# Side-chain changes in a nanobody designed against PCu(A)C

Target, the copper chaperone PCu(A)C from Alphaproteobacteria: MMRWMMTLLAGLLTAVAADAHEAAGQHGGRTTDVGAYHVELVAKGETVDLFVTNAKQEPVSAGGFKGAAILVLGGKATRIPLAPAEGNRLSGTAPMALGERPKGAVQLTGPDGATANGKLH

Starting binder, a nanobody of 118 residues: QWQLVESGGGLVQAGGSLRLSCTASGFTSGILYRGWYRQTAGNEREWVAFIFTGGLTLYADSVKGRFTISRDNAKNTVYLQMNSLKPEDTAVYYCATMGNSSTGMTSWGQGTPVTVSS

The predicted pose of the binder on its target:
């Protein structure tokens, strides 16, 4: 009973720590630098989310940003506009459910109007 | 309006090289990327290489390391240097330009045929 409970606790604690506290995978997505910002792209189904942090990896409010994901889907480059959502997240909808890691790039325009691109690895 | 003119296609032996050029009329703004697609008979166009306005480049896996996309902004021209050509590179190559506008539409050239003989 104690050996079982310790195993379940360790497993549960590891999962919670990995998801909540070790958010260095942050949201489980792909990271890149885009100008002065650090970003993470997360694709789930048809939803594309972009999380923005500054050079110190602190979340930056998405308000005032504009973004786009340019993803190669079915052998065709597809532009997905990303608009500000809650917190440091920009979000958009792909025209189809996204597979694994499609090749692409992220474009981000900050509140100051500066635009940069970053390659998704 | 963008008008795209491709040149540089032709017949080449396997292992050889070609350089494609694409000259655009009048555009210096509103462009997200310029690049190349190719099409073989009976298939849809497939992506080859892109260059973004900021200079970032992307390549299809099948051409990475053999093809190089570059640009000359003074001439409004994008180049595709194709080295170590293979018979499977045989296709009609299309220049493409995608705008930053809300439409996101791609403008196409008329295509330049490339034939790689074994």
């Amino acid at each position: 009973m104690m050996r079982w409970m310790m195993t379940l606790l360790a497993g549960l604690l590891t999962a919670v720590a990995a998801d909540a506290h070790e958010a260095a995978g942050q949201h489980g997505g792909r990271t890149t630098d885009v100008g002065a910002y650090h970003v993470e792209l997360v694709a789930k189904g048809e939803t594309v989310d972009l999380f923005v942090t500054n050079a110190k990896q602190e979340p930056v409010s998405a308000g005032g940003f504009k973004g786009a994901a340019i993803l190669v889907l079915g052998g065709k480059a597809t532009r997905i506009p990303l608009a500000p959502a809650e917190g440091n997240r920009l979000s958009g909808t792909a025209p189809m459910a996204l597979g694994e890691r499609p090749k692409g790039a992220v474009q981000l325009t900050g509140p100051d109007g500066a635009t940069a691109n970053g390659k998704l690895h | 309006q963008w008008q795209l003119v491709e040149s540089g296609g032709g017949l080449v032996q396997a292992g050889g090289s070609l350089r494609l050029s694409c000259t655009a009329s009048g555009f210096t703004s509103g462009i997200l990327y310029r690049g190349w697609y190719r099409q073989t008979a009976g298939n849809e166009r497939e992506w080859v290489a892109f260059i973004f306005t900021g200079g970032l480049t992307l390549y299809a896996d099948s051409v990475k390391g053999r093809f190089t996309i570059s640009r000359d902004n003074a001439k409004n021209t994008v180049y595709l240097q194709m080295n170590s050509l293979k018979p499977e590179d045989t296709a009609v190559y299309y220049c493409a330009t995608m705008g930053n506008s809300s439409t996101g539409m791609t403008s196409w050239g008329q295509g330049t045929p490339v034939t790689v003989s074994s």

The site lay mostly on the target's strands, with a nonpolar patch of Ile70, Val72, Ala77 and Ala105 accompanied by Arg79, Lys103, Asn117 and Lys119. Binder residues Leu32 and Tyr33 of CDR1 and Phe50 and Phe52 of CDR2 covered the patch, while Leu56 and Leu58 lay against target Lys119 and nearby glycines. From the framework, Tyr37 and Trp47 hydrogen-bonded to the target's backbone, and Asp61 formed a salt bridge with target Lys103.

Numbering is sequential along each chain and follows no antibody scheme. All structures and outcomes here were predicted by a model, and none was measured. Each mutant was built on and compared with the reference, the best design up to that point.

## 1. S101V

In this binder, S101V was predicted to reduce binding. Ser101 in CDR3 had only grazed target Arg79, and with valine the model could not place the binder reliably. So faint a contact did not explain the loss. The starting design remained the reference.

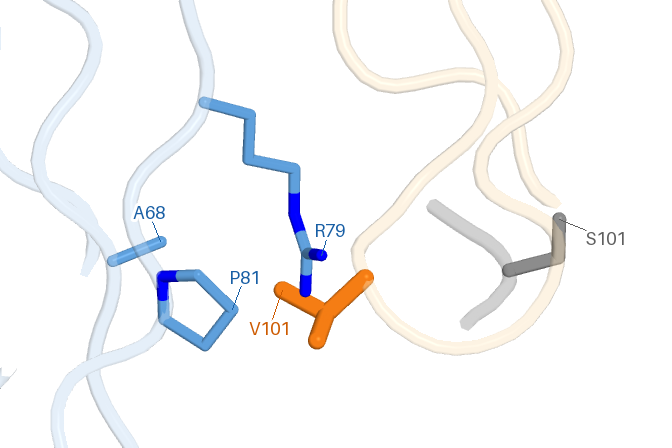
S101V laid onto the reference pose near target Ala68, Arg79 and Pro81, with the old side chain gray, the new one orange and target residues blue. These views use one predicted model apiece and draw its polar contacts as dashes; the text counts only contacts that most of the models share.

## 2. F52L

In this model, F52L appeared to leave the binder far better at binding the target. Phe52 in CDR2 had rested on target Ile70 and Ala105, whereas leucine met Asn117. Binder Phe50 now reached target Ile70, Leu56 reached target Asn117, and Asn100 gained a backbone hydrogen bond to target Arg79. The smaller side chain may have let its neighbours settle closer. This mutant became the reference.

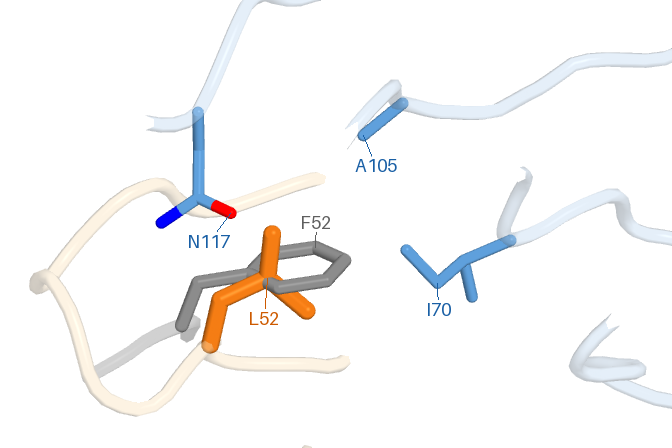
F52L with target Ile70, Ala105 and Asn117.

## 3. L32Y

Under L32Y, the interface was expected to become stronger. Leu32 in CDR1 had touched target Ile70 and Arg79, and tyrosine kept only Arg79, perhaps favorably, since aromatic rings pair well with arginine. Binder Leu56 gained target Ala105 and Met98 gained target Ala77, although Trp47 left target Lys103 and Asn100 lost its hydrogen bond. The change was carried forward with F52L.

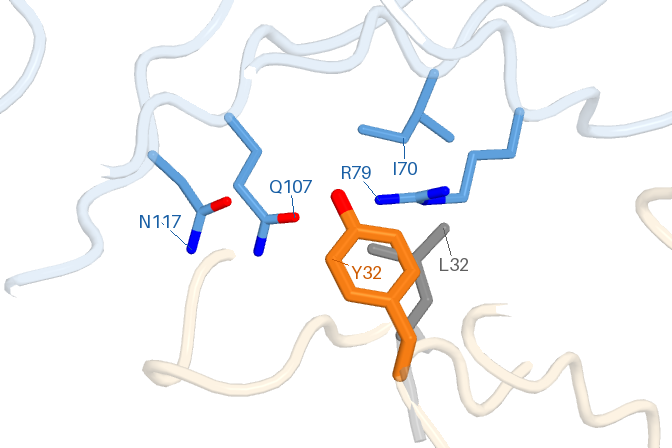
L32Y with target Ile70, Arg79, Gln107 and Asn117.

## 4. Y33W + L56H + L58Q

For the modelled complex, Y33W + L56H + L58Q was a strongly affinity-reducing combination. Binder Tyr33 had touched target Ala77, and the two leucines had covered target residues 103–105 and 117–119. No dependable binding mode emerged. Making both leucines polar plausibly spoiled that cover, but no single change could be blamed, and none was kept.

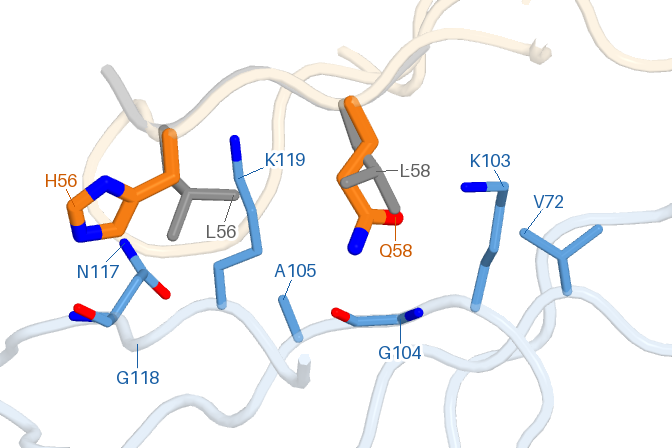
L58Q and L56H laid onto the reference pose near target Lys103, Gly104, Ala105, Asn117, Gly118 and Lys119.

## 5. Y32L + L52F + N100V

In this binder, Y32L + L52F + N100V sharply reduced predicted binding. Restored Leu32 and Phe52 returned to target Ile70, which binder Phe50 lost, and Leu56 withdrew from target Ala105 and Asn117. Val100 in CDR3 made a backbone hydrogen bond to target Arg79, while binder Lys64 came near the like charge of target Lys119. Undoing both earlier gains probably mattered, though valine's effect was not isolated. The reference stood.

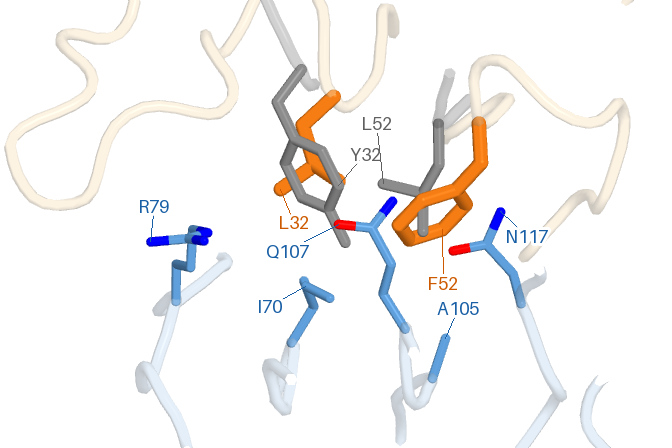
Y32L and L52F with target Ile70, Arg79, Ala105, Gln107 and Asn117.

## 6. Y32R

In this model, Y32R appeared to leave the binder worse at binding. Tyrosine had lain against target Arg79, but arginine found no lasting partner, possibly because the two positive charges repelled. Binder Met98 picked up contact with Arg79 instead. Tyrosine was retained.

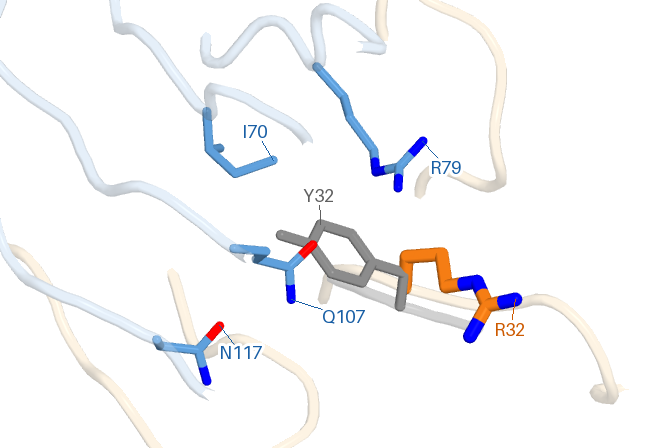
Y32R beside target Ile70, Arg79, Gln107 and Asn117.

## 7. L56Q

Under L56Q, the computed interface became much weaker. Leu56 in CDR2 had spanned target Ala105, Asn117, Gly118 and Lys119, and with glutamine the binder's placement became uncertain. This lone change suggested that the spot preferred a nonpolar side chain to an amide, which is costly to remove from water. Leucine stayed.

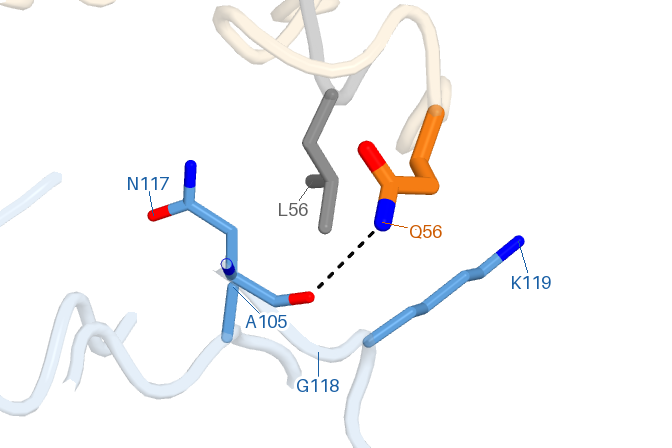
L56Q with target Ala105, Asn117, Gly118 and Lys119.

## 8. Y32W + Y33F + L52H

For the complex, Y32W + Y33F + L52H was predicted to lower affinity greatly. The replaced residues had touched target Arg79, Ala77 and Asn117, respectively, and the mutant yielded no trustworthy pose. A ring at position 52 may have crowded its neighbours, as phenylalanine seemed to, but the CDR1 changes could also have contributed. All were dropped.

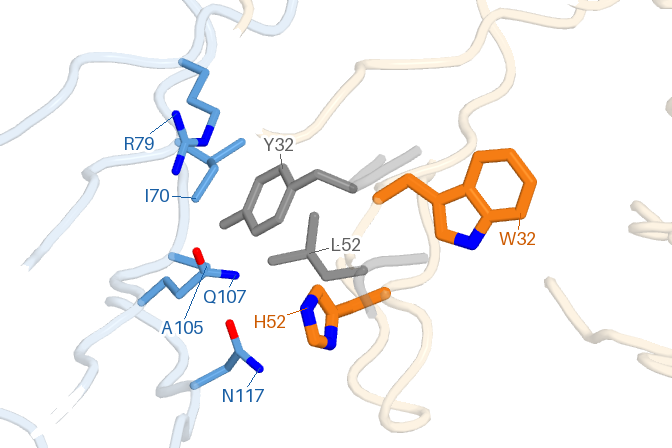
Y32W and L52H with target Ile70, Arg79, Ala105, Gln107 and Asn117.

## 9. F50L

In this binder, F50L did not appreciably alter predicted binding. Phe50 in CDR2 had bridged target Ile70 and Ala77, and leucine held only Ala77. Binder Tyr33 took up target Ile70 and hydrogen-bonded to the backbone of Ala77, and Trp47 regained target Lys103. These gains may have offset that loss and others at binder Leu56, Leu58 and Met98. The reference kept phenylalanine.

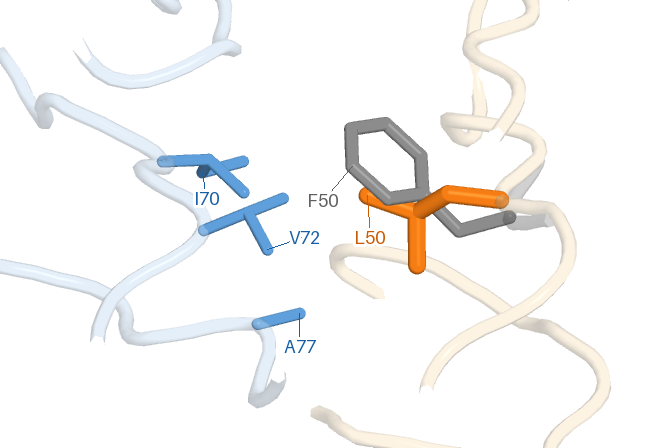
F50L with target Ile70, Val72 and Ala77.

## 10. T57Q

In this model, T57Q appeared to make the nanobody a poorer binder. Both residues at this CDR2 position made a backbone hydrogen bond to target Lys119. Binder Leu56 lost target Ala105, while Met98 gained target Arg79. Branched threonine may have supported the local strand better, though the contacts gave no clear cause. It was retained.

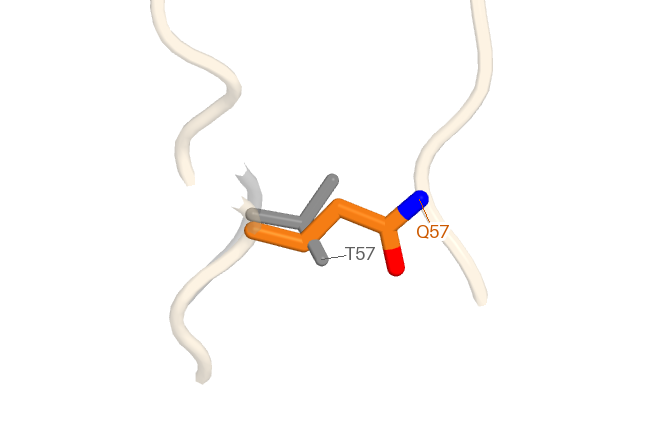
T57Q, with no target residue close enough to be drawn.

## 11. Y32L + Y33L + T53S

Under Y32L + Y33L + T53S, the interface was predicted to become stronger. Leu32 still met target Arg79, Leu33 only brushed target Ile70 and Ala77, and Ser53 in CDR2 gave up threonine's backbone hydrogen bond to target Asn117. Binder Tyr37 also lost target Lys76, and Leu56 lost target Ala105.

The gains lay elsewhere: Trp47 returned to target Lys103, and Asn100 and Thr103 in CDR3 formed backbone hydrogen bonds with target Arg79. Smaller side chains may have let CDR3 approach, but the credit belonged to the set, especially as leucine alone had been inferior to tyrosine at position 32. This mutant became the reference.

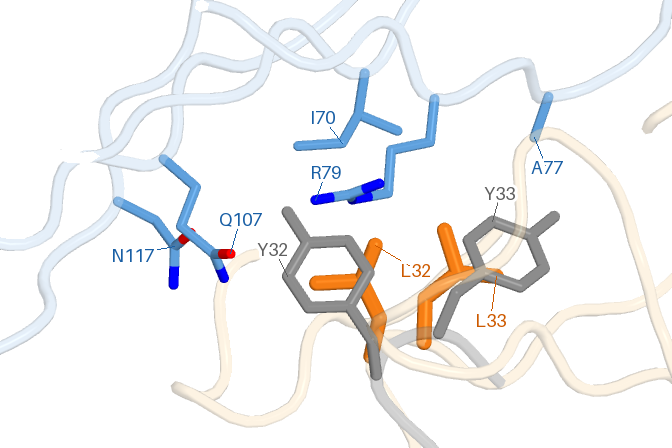
Y32L and Y33L with target Ile70, Ala77, Arg79, Gln107 and Asn117.

## 12. L58Y

For the modelled complex, L58Y was a strongly affinity-reducing change. Tyrosine kept this CDR2 position's contacts with target Lys103, Gly104 and Lys119 and added hydrogen bonds to the backbone of target Gly104 and Leu120. However, binder Phe50 shifted from target Ile70 to Val72, suggesting that the larger ring disturbed the surrounding fit by more than the new bonds repaid. Leucine stayed.

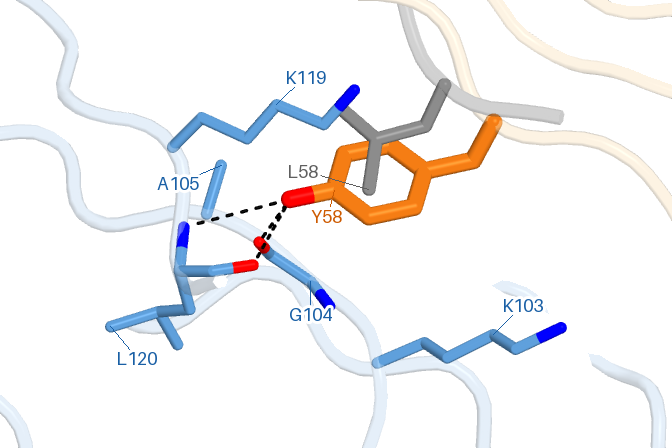
L58Y with target Lys103, Gly104, Ala105, Lys119 and Leu120.

## 13. F50G + L58Y + G104W

In this binder, F50G + L58Y + G104W greatly reduced computed binding. Glycine removed the ring covering target Ile70 and Ala77, Tyr58 had already been unfavorable alone, and tryptophan added bulk in CDR3 where binder Gly104 had scarcely reached target Ala77. The model found no convincing arrangement, and the effects could not be separated. The reference was unchanged.

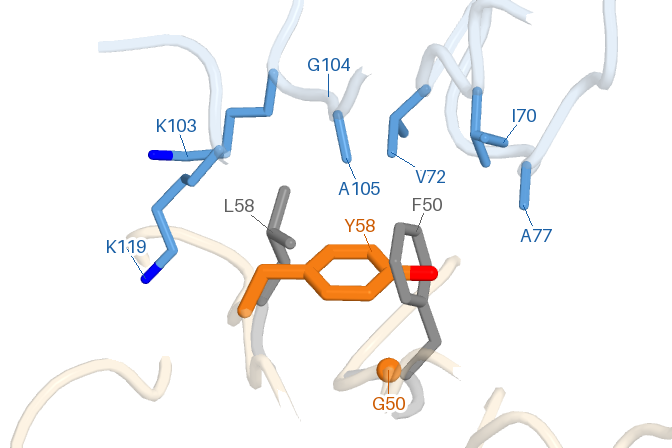
L58Y and F50G laid onto the reference pose near target Ile70, Val72, Ala77, Lys103, Gly104 and Lys119.

## 14. L56Q + Y59W + T103Q

In this model, L56Q + Y59W + T103Q appeared to leave the binder far worse at binding. Gln56 hydrogen-bonded to the backbone of target Asn117 but lost Gly118, and binder Phe50 came off target Ile70. Trp59 remained marginal, and Gln103 preserved the backbone bond with target Arg79. New contacts at binder Leu32, Leu52 and Ser53 did not compensate. Given its earlier result, L56Q was the likeliest cause. Nothing was kept.

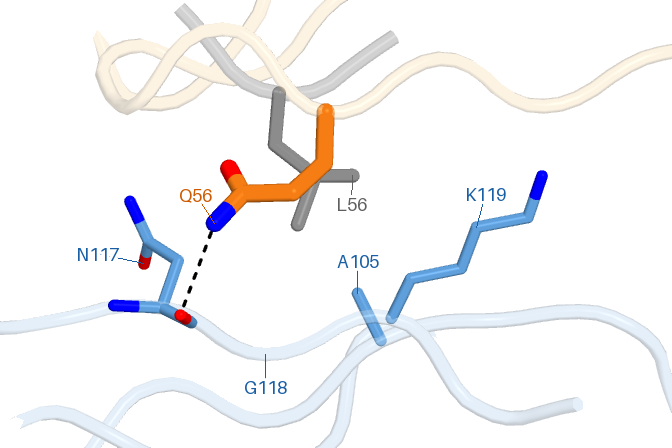
L56Q beside target Ala105, Asn117, Gly118 and Lys119.

## 15. L32E + Y59I + S101T

Under L32E + Y59I + S101T, the interface was expected to weaken. Rather than forming a salt bridge with target Arg79, Glu32 left it for Ile70 and a hydrogen bond to Gln107. Binder Ile59 remained peripheral, Thr101 had no stable contact, and Trp47 lost its backbone bond with target Gly75. That loss may have mattered, but it could not be traced to one change. The reference stood.

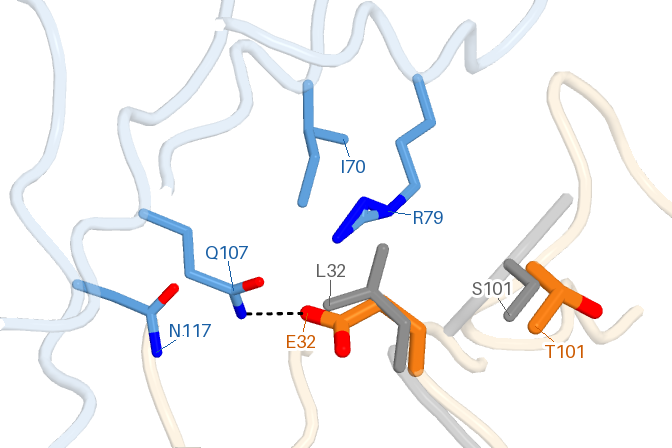
L32E and S101T with target Ile70, Arg79, Gln107 and Asn117.

## 16. L56S

For the complex, L56S was a predicted affinity-reducing change. Leucine had stretched across target Asn117, Gly118 and Lys119, whereas serine reached only Lys119. Although binder Leu32 gained target Ile70, the result again pointed to a need for nonpolar bulk at position 56. Leucine was retained.

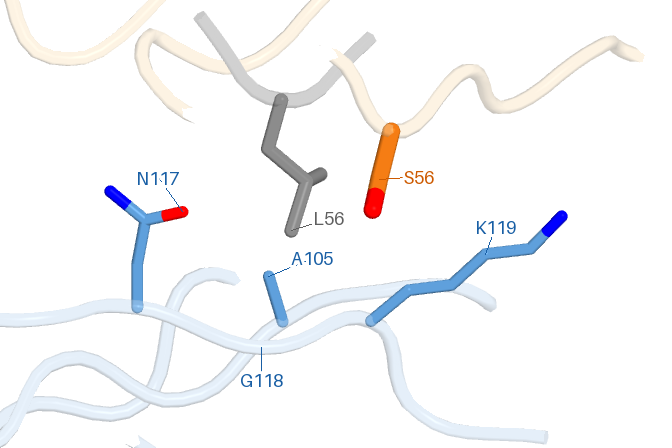
L56S with target Ala105, Asn117, Gly118 and Lys119.

## 17. G54S + S102E + T103W

In this binder, G54S + S102E + T103W was predicted to reduce binding. Ser54 in CDR2 made fuller contact with target Asn117. In CDR3, Glu102 only skimmed target Arg79, as serine had, while Trp103 kept the backbone bond to it and reached target Pro81. These added contacts did not explain the decline, and the mutant was set aside.

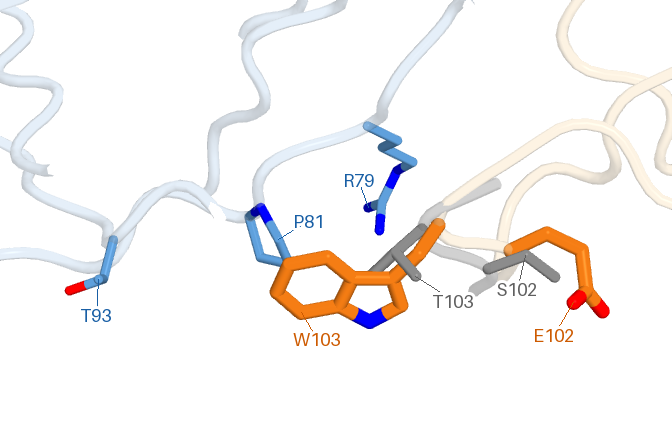
T103W and S102E with target Arg79, Pro81 and Thr93.

## The best design and what the target favored

Mutant 11 ranked highest overall: QWQLVESGGGLVQAGGSLRLSCTASGFTSGILLRGWYRQTAGNEREWVAFILSGGLTLYADSVKGRFTISRDNAKNTVYLQMNSLKPEDTAVYYCATMGNSSTGMTSWGQGTPVTVSS

It differed from the start by Y33L + F52L + T53S and was predicted to bind far better, with a confidently modelled interface.

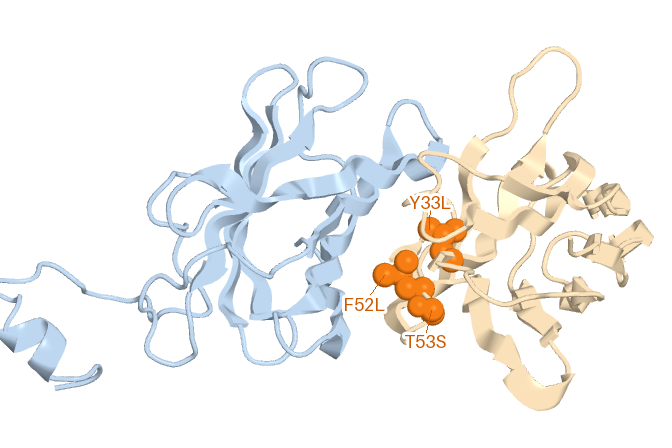
The whole final complex, with the target pale blue, the binder pale orange and the side chains that differ from the start as orange spheres.

The predictions favored a nonpolar CDR2 face of moderate bulk: Leu52 against target Asn117, Leu56 along target residues 117–119, and Leu58 against target Lys103, Gly104 and Lys119. Position 50, over target Ala77, accepted phenylalanine or leucine, at least while Tyr33 was present. Position 32 did best with an uncharged side chain against target Arg79. Tyrosine beat leucine there in the only direct comparison, but was not tried alongside Leu33 and Ser53.

Around this core, the best model held hydrogen bonds involving backbone atoms from binder Tyr37 to target Ala77, Trp47 to target Gly75, Thr57 to target Lys119, and Asn100 and Thr103 to target Arg79. It also kept the salt bridge from Asp61 to target Lys103.

The predictions disfavored polar residues at binder position 56, phenylalanine at 52, tyrosine at 58, arginine at 32, glutamine at 57 and valine at 101. Neither combination that added a glutamate helped, despite the site's basic residues, and extra hydrogen bonds did not rescue mutants that replaced Leu56 or Leu58.